# Fitting a minibinder to yeast eIF4E

This site on yeast eukaryotic translation initiation factor 4E (eIF4E) poses a mixed chemical problem. Its helices display a tryptophan and several aliphatic side chains, bordered by charged and polar groups. A binder has to cover the oily surface without stranding those neighbours away from water.

The target sequence: MSVEEVSKKFEENVSVDDTTATPKTVLSDSAHFDVKHPLNTKWTLWYTKPAVDKSESWSDLLRPVTSFQTVEEFWAIIQNIPEPHELPLKSDYHVFRNDVRPEWEDEANAKGGKWSFQLRGKGADIDELWLRTLLAVIGETIDEDDSQINGVVLSIRKGGNKFALWTKSEDKEPLLRIGGKFKQVLKLTDDGHLEFFPHSSANGRHPQPSITL

The starting minibinder, 75 residues long: MRLEDADTSIFPVKLKDGRRYAFAVFRAGDKLYTALLNLERNVVELAFDPGYKPVELTLEEAEELIEEAKEEERR

The two are predicted to dock like this:
């Protein structure tokens, strides 16, 4: 599924609903759907499409879809884009603070890393767990003290789907608090499911986590 | 929609206006719903299902969500 397909599905869903006389989103009718619940920051949804051939670069595959800054706008977006289970292999969703690109080379990301969770087994509800993760991130309750979260990434992969919380720094005390809350969001009761990888370790042949929870 | 059959999770929420809010995420049957709860006014501000329709809650159901969210906030 291409960036254009994700963006087009979003626009088609919003347009179809807007023609029915009852407004459903802030994107279609600000008079009926007042901006009442501003998020703490503005966020941007990005999509990475699967590569068609080896000549495509990361910058060819990764594109912004839309931005949002209210609960109402967030809801409109998630109701009108493909759910995680519908996404093709080798695709990603990225939800990042609006001034941060979802690339580790961005200055906001470069000195941080990611809490990585790989979904296990057939019984995991990727759609529910992703929604829970998004709500915790945009609600600012997973990192209530330090604003360490820059964004979150969903990755669809043959070896297992992944969620990753991207951080501004490697400061251990905030990371442990965030990781602990992330376990609760994901309904995890066992140790060993969350691994923190500094972005600086991405060049290693077998990167090792610096923290495991 | 009937909450007695639902699997519900509550997330305290920090919004820019500083009021006390929570998200509720709940599954009733095959459908996943969410709500934004205003804990100061004791109302459900927004409720949605993935099918673009508002979730209608009875007064009792809304009060149960709000009470659960206040318990989570006190933790």
């Amino acid at each position: 599924m291409s960036v254009e397909e994700v963006s087009k599905k979003f626009e088609e869903n919003v347009s179809v609903d807007d023609t029915t006389a009852t407004p459903k989103t802030v994107l279609s009718d600000s008079a009926h759907f007042d901006v009442k619940h501003p998020l703490n920051t503005k966020w941007t949804l990005w999509y990475t499409k699967p590569a068609v051939d080896k000549s495509e670069s990361w910058s060819d595959l990764l594109r912004p879809v839309t931005s949002f800054q209210t609960v109402e706008e967030f809801w409109a977006i998630i109701q009108n884009i493909p759910e995680p289970h519908e996404l093709p292999l080798k695709s990603d969703y990225h939800v990042f603070r609006n001034d941060v690109r979802p690339e580790w080379e961005d200055e906001a990301n470069a000195k941080g890393g990611k809490w990585s969770f790989q979904l296990r087994g057939k019984g995991a509800d990727i759609d529910e767990l992703w929604l829970r993760t998004l709500l915790a991130v945009i609600g600012e309750t997973i990192d209530e003290d330090d604003s360490q979260i820059n964004g979150v990434v969903l990755s669809i992969r043959k070896g297992g789907n992944k969620f990753a919380l991207w951080t501004k720094s490697e400061d251990k005390e905030p990371l442990l608090r965030i990781g602990g809350k992330f376990k609760q969001v994901l309904k995890l009761t066992d140790d060993g499911h969350l691994e923190f990888f500094p972005h600086s370790s991405a060049n290693g042949r077998h990167p090792q986590p610096s923290i495991t929870l | 929609m009937r909450l007695e059959d639902a699997d519900t999770s509550i997330f305290p929420v920090k919004l820019k206006d500083g009021r006390r809010y929570a998200f509720a995420v709940f599954r009733a049957g095959d459908k996943l719903y969410t709500a934004l709860l205003n804990l100061e006014r004791n109302v459900v501000e927004l409720a949605f299902d993935p099918g673009y329709k508002p979730v209608e809650l009875t007064l009792e159901e809304a009060e149960e969500l709000i009470e659960e969210a206040k318990e989570e906030e006190r933790r």

All structures and outcomes here are computed predictions, not measurements.

The binder lays four strands and their loops across the site. Each candidate makes substitutions in the current lead, the best binder so far.

## 1. K16L and F23V

Binder loop residue K16 touches target P38 and N40, while F23, on strand 2, sits against target V71, L135 and I138. Are K16L and F23V together likely to harm binding?

Result: Yes, likely very harmful. L16 keeps a backbone hydrogen bond to target P38 but loses N40. V23 meets target W75 and L135 but misses V71 and I138. Valine probably underfills this hydrophobic patch, though either substitution could be responsible.

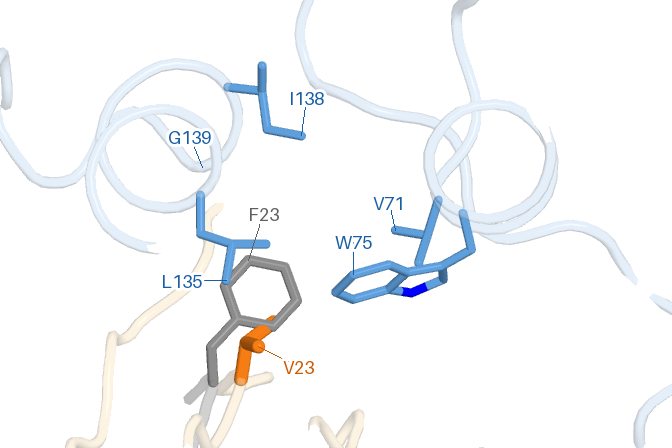
Binder F23V near target V71, W75, L135 and I138, with the old side chain gray, the new one orange and target residues blue. In every panel, a dashed line is a polar contact in that particular model; the text goes by what most predictions agree on, which may be fewer bonds.

## 2. V43E

Binder V43, on strand 4, has no lasting target contact. Which binds more strongly, V43E or the current lead?

Result: The candidate is predicted to be stronger and becomes the lead. Glutamate also stays clear of the target, so contacts do not explain the gain.

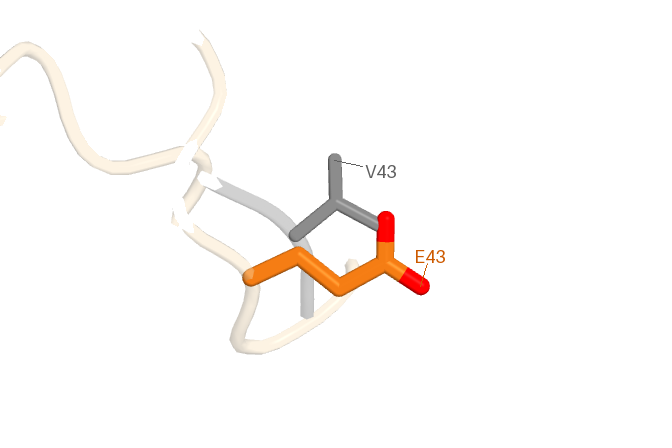
Binder V43E, with no target residue close enough to draw.

## 3. L36N and F48K

Binder L36, on strand 3, touches target H37 and V71; F48, on strand 4, rests against target W75. How do L36N and F48K together affect binding?

Result: Predicted binding improves, and both are carried forward. N36 hydrogen-bonds to target W75, while binder T34 loses its own bond to that residue. K48 only grazes target W75 and Q79. Asparagine may be a better partner for the tryptophan's ring NH, but this pair alone cannot assign credit.

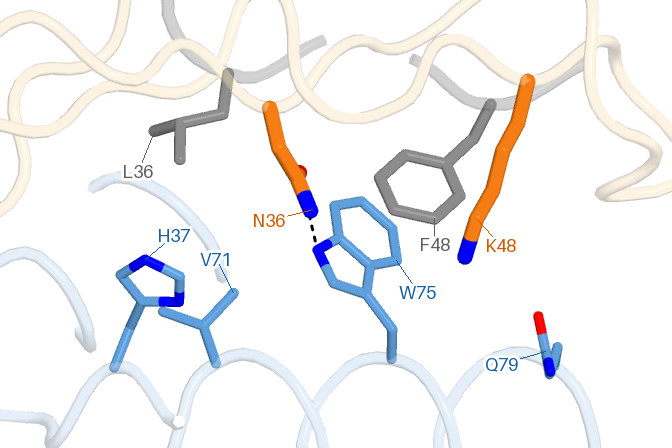
Binder L36N and F48K with target H37, V71, W75 and Q79.

## 4. T34V and K48F

Binder T34, on strand 3, still lies against target W75, which binder K48 skims. Would T34V with K48F leave binding unaffected?

Result: No, binding is expected to drop, so the lead stays. V34 contacts target W75, F48 contacts target W75 and Q79, and the binder shifts position. Extra hydrophobic surface here apparently does not guarantee a better fit.

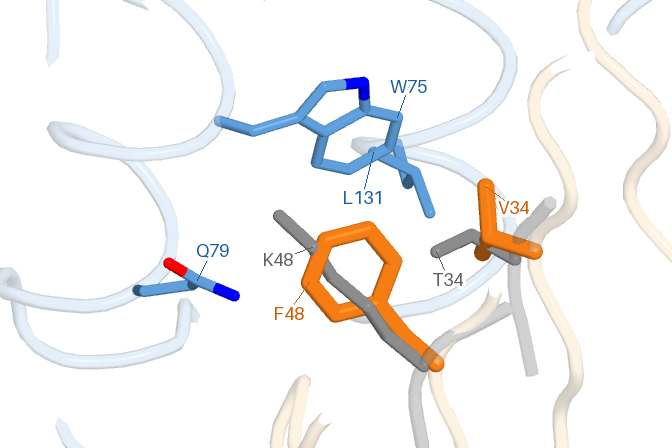
Binder T34V and K48F with target W75, Q79 and L131, the old binder overlaid on the new pose.

## 5. R27M

Binder R27, on strand 2, forms salt bridges with target D125 and E128. Is R27M likely to harm binding?

Result: No, likely neutral, and R27 stays. Methionine gives up the bridges but leans on target E128. Perhaps water competes well enough for these charges that pairing them adds little.

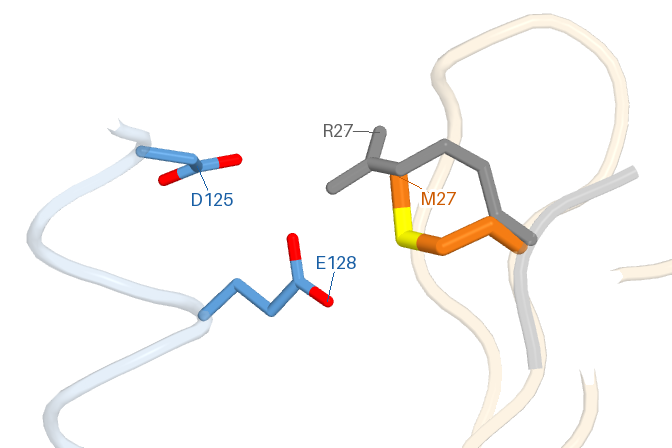
Binder R27M with target D125 and E128.

## 6. K48F

Binder K48 lightly contacts target W75 and Q79. Which binds more strongly, K48F alone or the current lead?

Result: Neither; they look equivalent in the prediction, and K48 stays. F48 merely brushes target Q79. This suggests that L36N drives the gain in candidate 3, and that T34V, alone or combined with K48F, causes the loss in candidate 4.

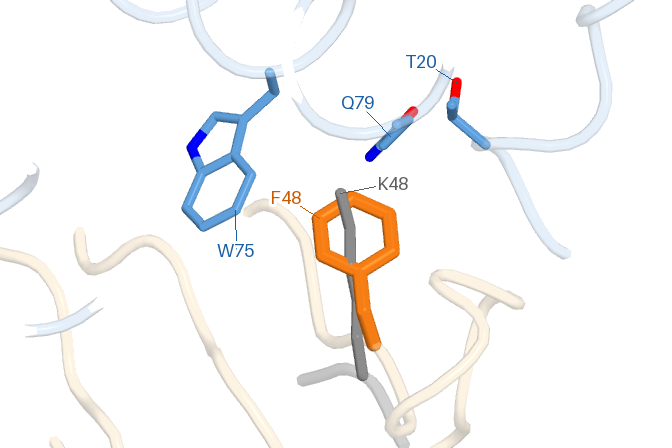
Binder K48F with target T20, W75 and Q79.

## 7. E40D

Binder E40 sits in a loop without a consistent target partner. What does E40D do to binding?

Result: Predicted binding is unchanged, as is the lead. Aspartate keeps the charge and likewise finds no partner, which probably explains the tolerance.

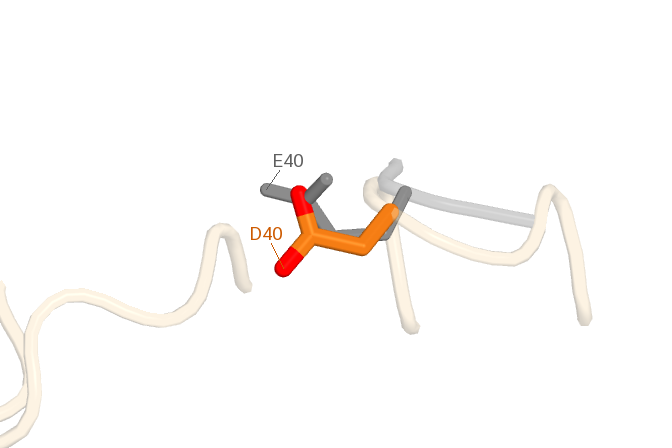
Binder E40D, with no target residue in drawing range.

## 8. P50E

Binder P50, another loop residue, makes no regular contact with the target. Would P50E leave binding unaffected?

Result: No, binding is expected to rise, and P50E joins the lead. E50 only grazes target E83, a like charge, which does not explain the gain. Replacing a rigid proline might let the loop settle better.

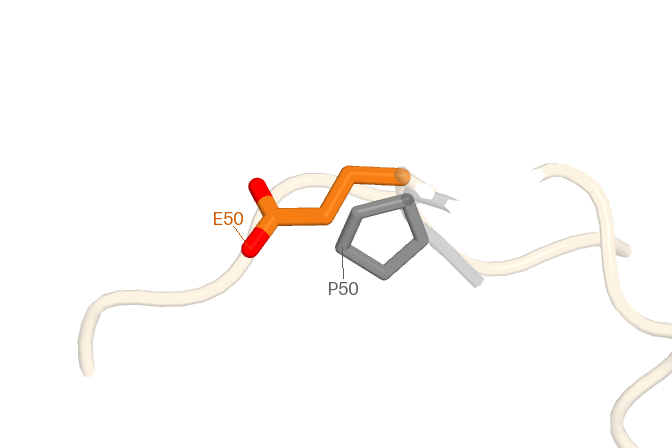
Binder P50E, with no target residue near enough to show.

## 9. K16D

Binder K16 rests on target P38, and their backbones share a hydrogen bond. Is K16D likely to harm binding?

Result: No, likely neutral, so K16 remains. D16 preserves both interactions, and binder E45 gains a hydrogen bond to target H37. The backbone seems to matter more here than the charge.

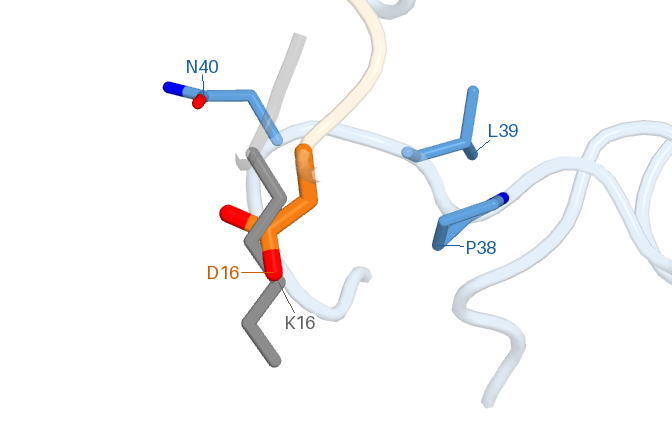
Binder K16D with target P38, L39 and N40.

## 10. L32V

Binder L32, on strand 3, lies against target E128. How does L32V rank against the current lead?

Result: Their modelled binding is equivalent, and L32 stays. Valine still reaches target E128. Binder V25 gains contact with target R132 while binder R27 loses its bridge to target D125, changes that may be minor or cancel out.

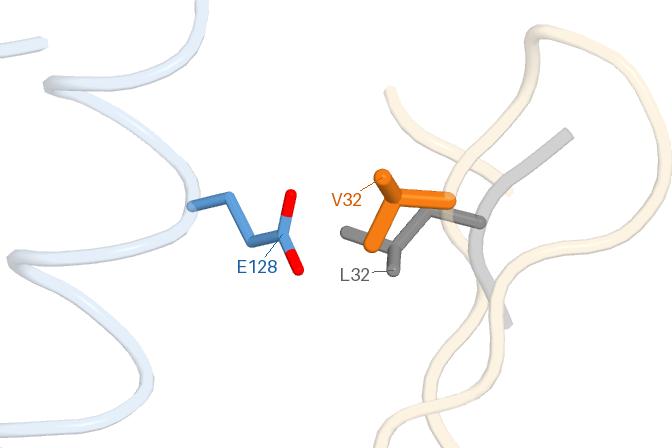
Binder L32V with target E128.

## 11. E45L

Binder E45, on strand 4, makes only glancing contact with target H37. What is the binding outcome of E45L?

Result: Predicted binding is impaired, and E45 is retained. Leucine brushes target K24 as the binder moves. Glutamate may help set the binder's orientation, although its faint contact offers little explanation.

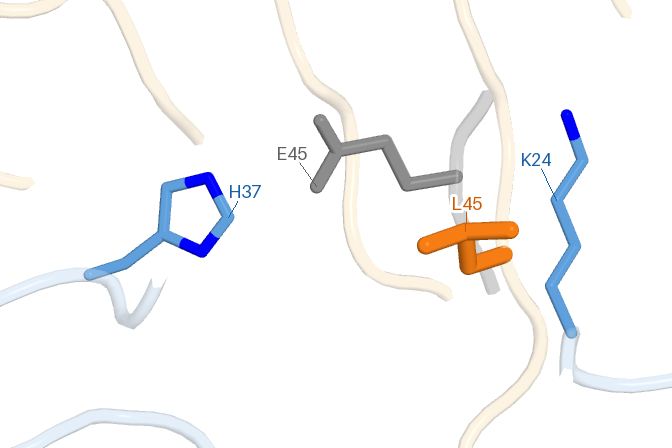
Binder E45L with target K24 and H37.

## 12. F11N

Binder F11, on strand 1, nestles against target R132, L135, A136 and V185. Would F11N leave binding unaffected?

Result: No, computed binding drops, so F11 stays. Asparagine only skims target R132, L135, A136 and T141, and the binder repositions. A small polar amide probably cannot replace the ring's broad nonpolar surface.

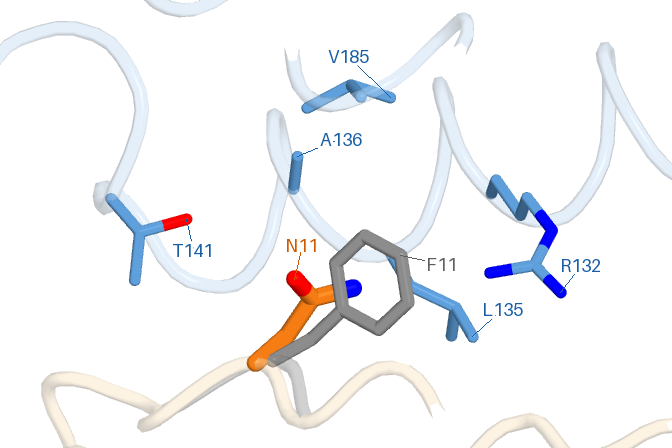
Binder F11N with target R132, L135, A136, T141 and V185.

## 13. E45F

Binder E45 sits at the fringe of target H37. Is E45F likely to harm binding?

Result: Yes, likely very harmful, and the lead stands. F45 grazes target V26 in an altered pose, where binder A47 meets target W75 and binder Y52 loses target Q79. Both hydrophobic replacements fare worse, suggesting that this position prefers a polar or acidic residue.

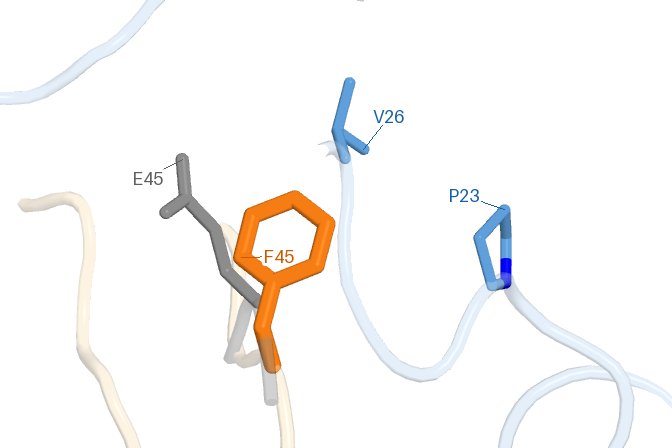
Binder E45F with target P23 and V26, the old binder overlaid on the new pose.

## 14. Y52R

Binder loop residue Y52 covers target W75, I78 and Q79. Which binds more strongly, Y52R or the current lead?

Result: The lead is predicted to be stronger and is kept. Arginine holds none of these contacts, probably because a flexible, charged chain suits this largely nonpolar patch less well than a ring.

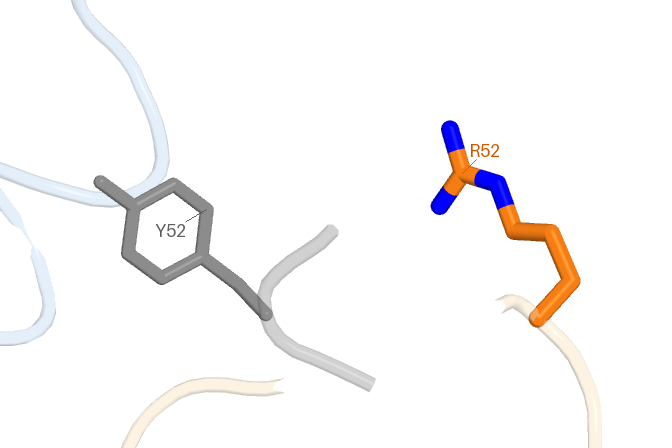
Binder Y52R, the old binder overlaid on the new pose, with no target residue close enough to draw.

## 15. R19Y

Binder loop residue R19 hydrogen-bonds to the backbone of target K36. How does R19Y affect binding?

Result: Predicted binding is unchanged, and R19 stays. Tyrosine settles against target H37 instead. Binder E45 also engages that histidine, and binder L15 reaches target L39. These contacts may offset the lost bond.

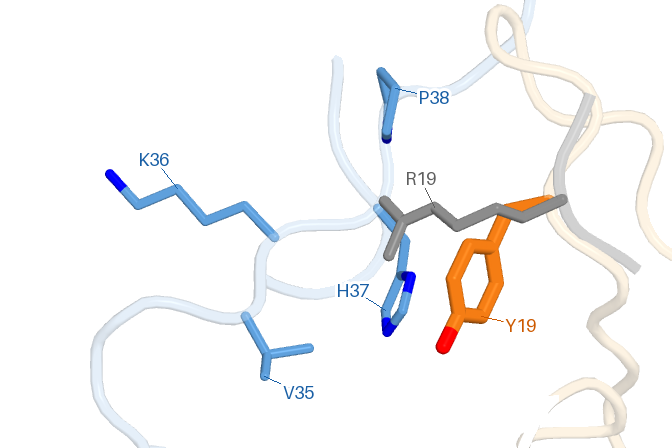
Binder R19Y with target V35, K36, H37 and P38.

## 16. N38S and V55F

Binder N38, on strand 3, brushes target H37, while binder loop residue V55 has no lasting target contact. Would N38S with V55F leave binding unaffected?

Result: No, binding is expected to drop, and neither is kept. Neither new side chain engages the target, but the binder shifts. Its A47 gains contacts with target W75 and Q79, while its Y52 loses target I78 and Q79. Dislodging that tyrosine may be the cost, but the substitutions' effects cannot be separated.

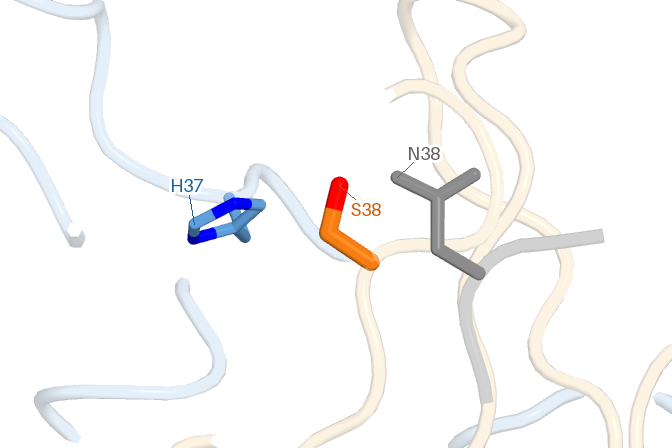
Binder N38S with target H37.

## 17. K14I

Binder loop residue K14 touches target N40 and E140 and shares a backbone hydrogen bond with target G139. Is K14I likely to harm binding?

Result: No, likely neutral, and K14 remains. Isoleucine loses target N40 but keeps the other interactions, and binder E45 gains a hydrogen bond to target H37. Again, the backbone bond may be what counts.

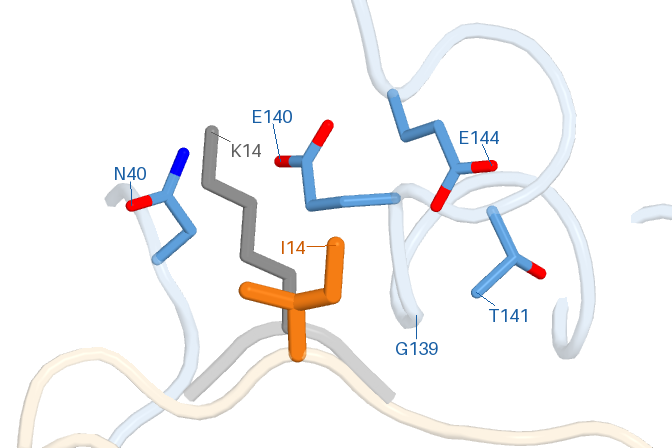
Binder K14I with target N40, G139 and E140.

## What this target wants

The best design overall is candidate 8, which carries L36N, V43E, F48K and P50E and is predicted to bind far better than the start.

Its sequence: MRLEDADTSIFPVKLKDGRRYAFAVFRAGDKLYTANLNLERNEVELAKDEGYKPVELTLEEAEELIEEAKEEERR

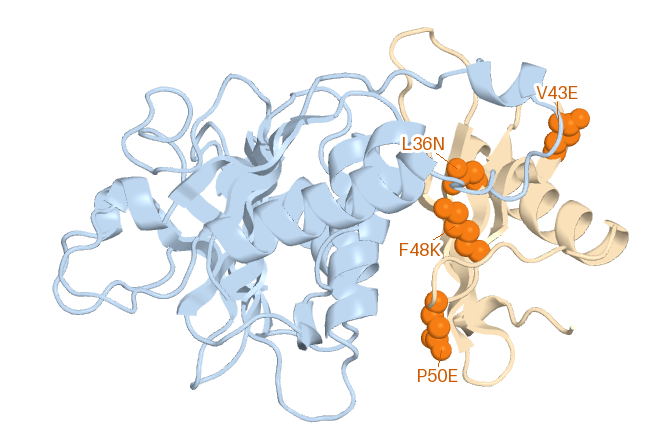
The final complex, with the target pale blue, the binder pale orange and side chains that differ from the start as orange spheres.

The predictions favor aromatic cover for the target's hydrophobic helical surface. Binder F11 lies over target L135, A136 and V185, and binder Y52 over target W75 and I78. Binder F23 probably plays a similar role, though it is only changed as part of a pair.

They also favor well-placed polar groups: binder N36 hydrogen-bonding to target W75, with threonine kept at binder position 34. Glutamate is favored at binder positions 43, 45 and 50, for reasons the contacts leave unclear. Binder positions 14 and 16 hold target G139 and P38 through backbone bonds and tolerate the single substitutions tried, as do binder positions 19, 27, 32, 40 and 48.

On the binder, the predictions argue against trading the rings at 11 and 52 for small polar or charged side chains, making position 45 hydrophobic, or adding oily groups at 34 and 48 together.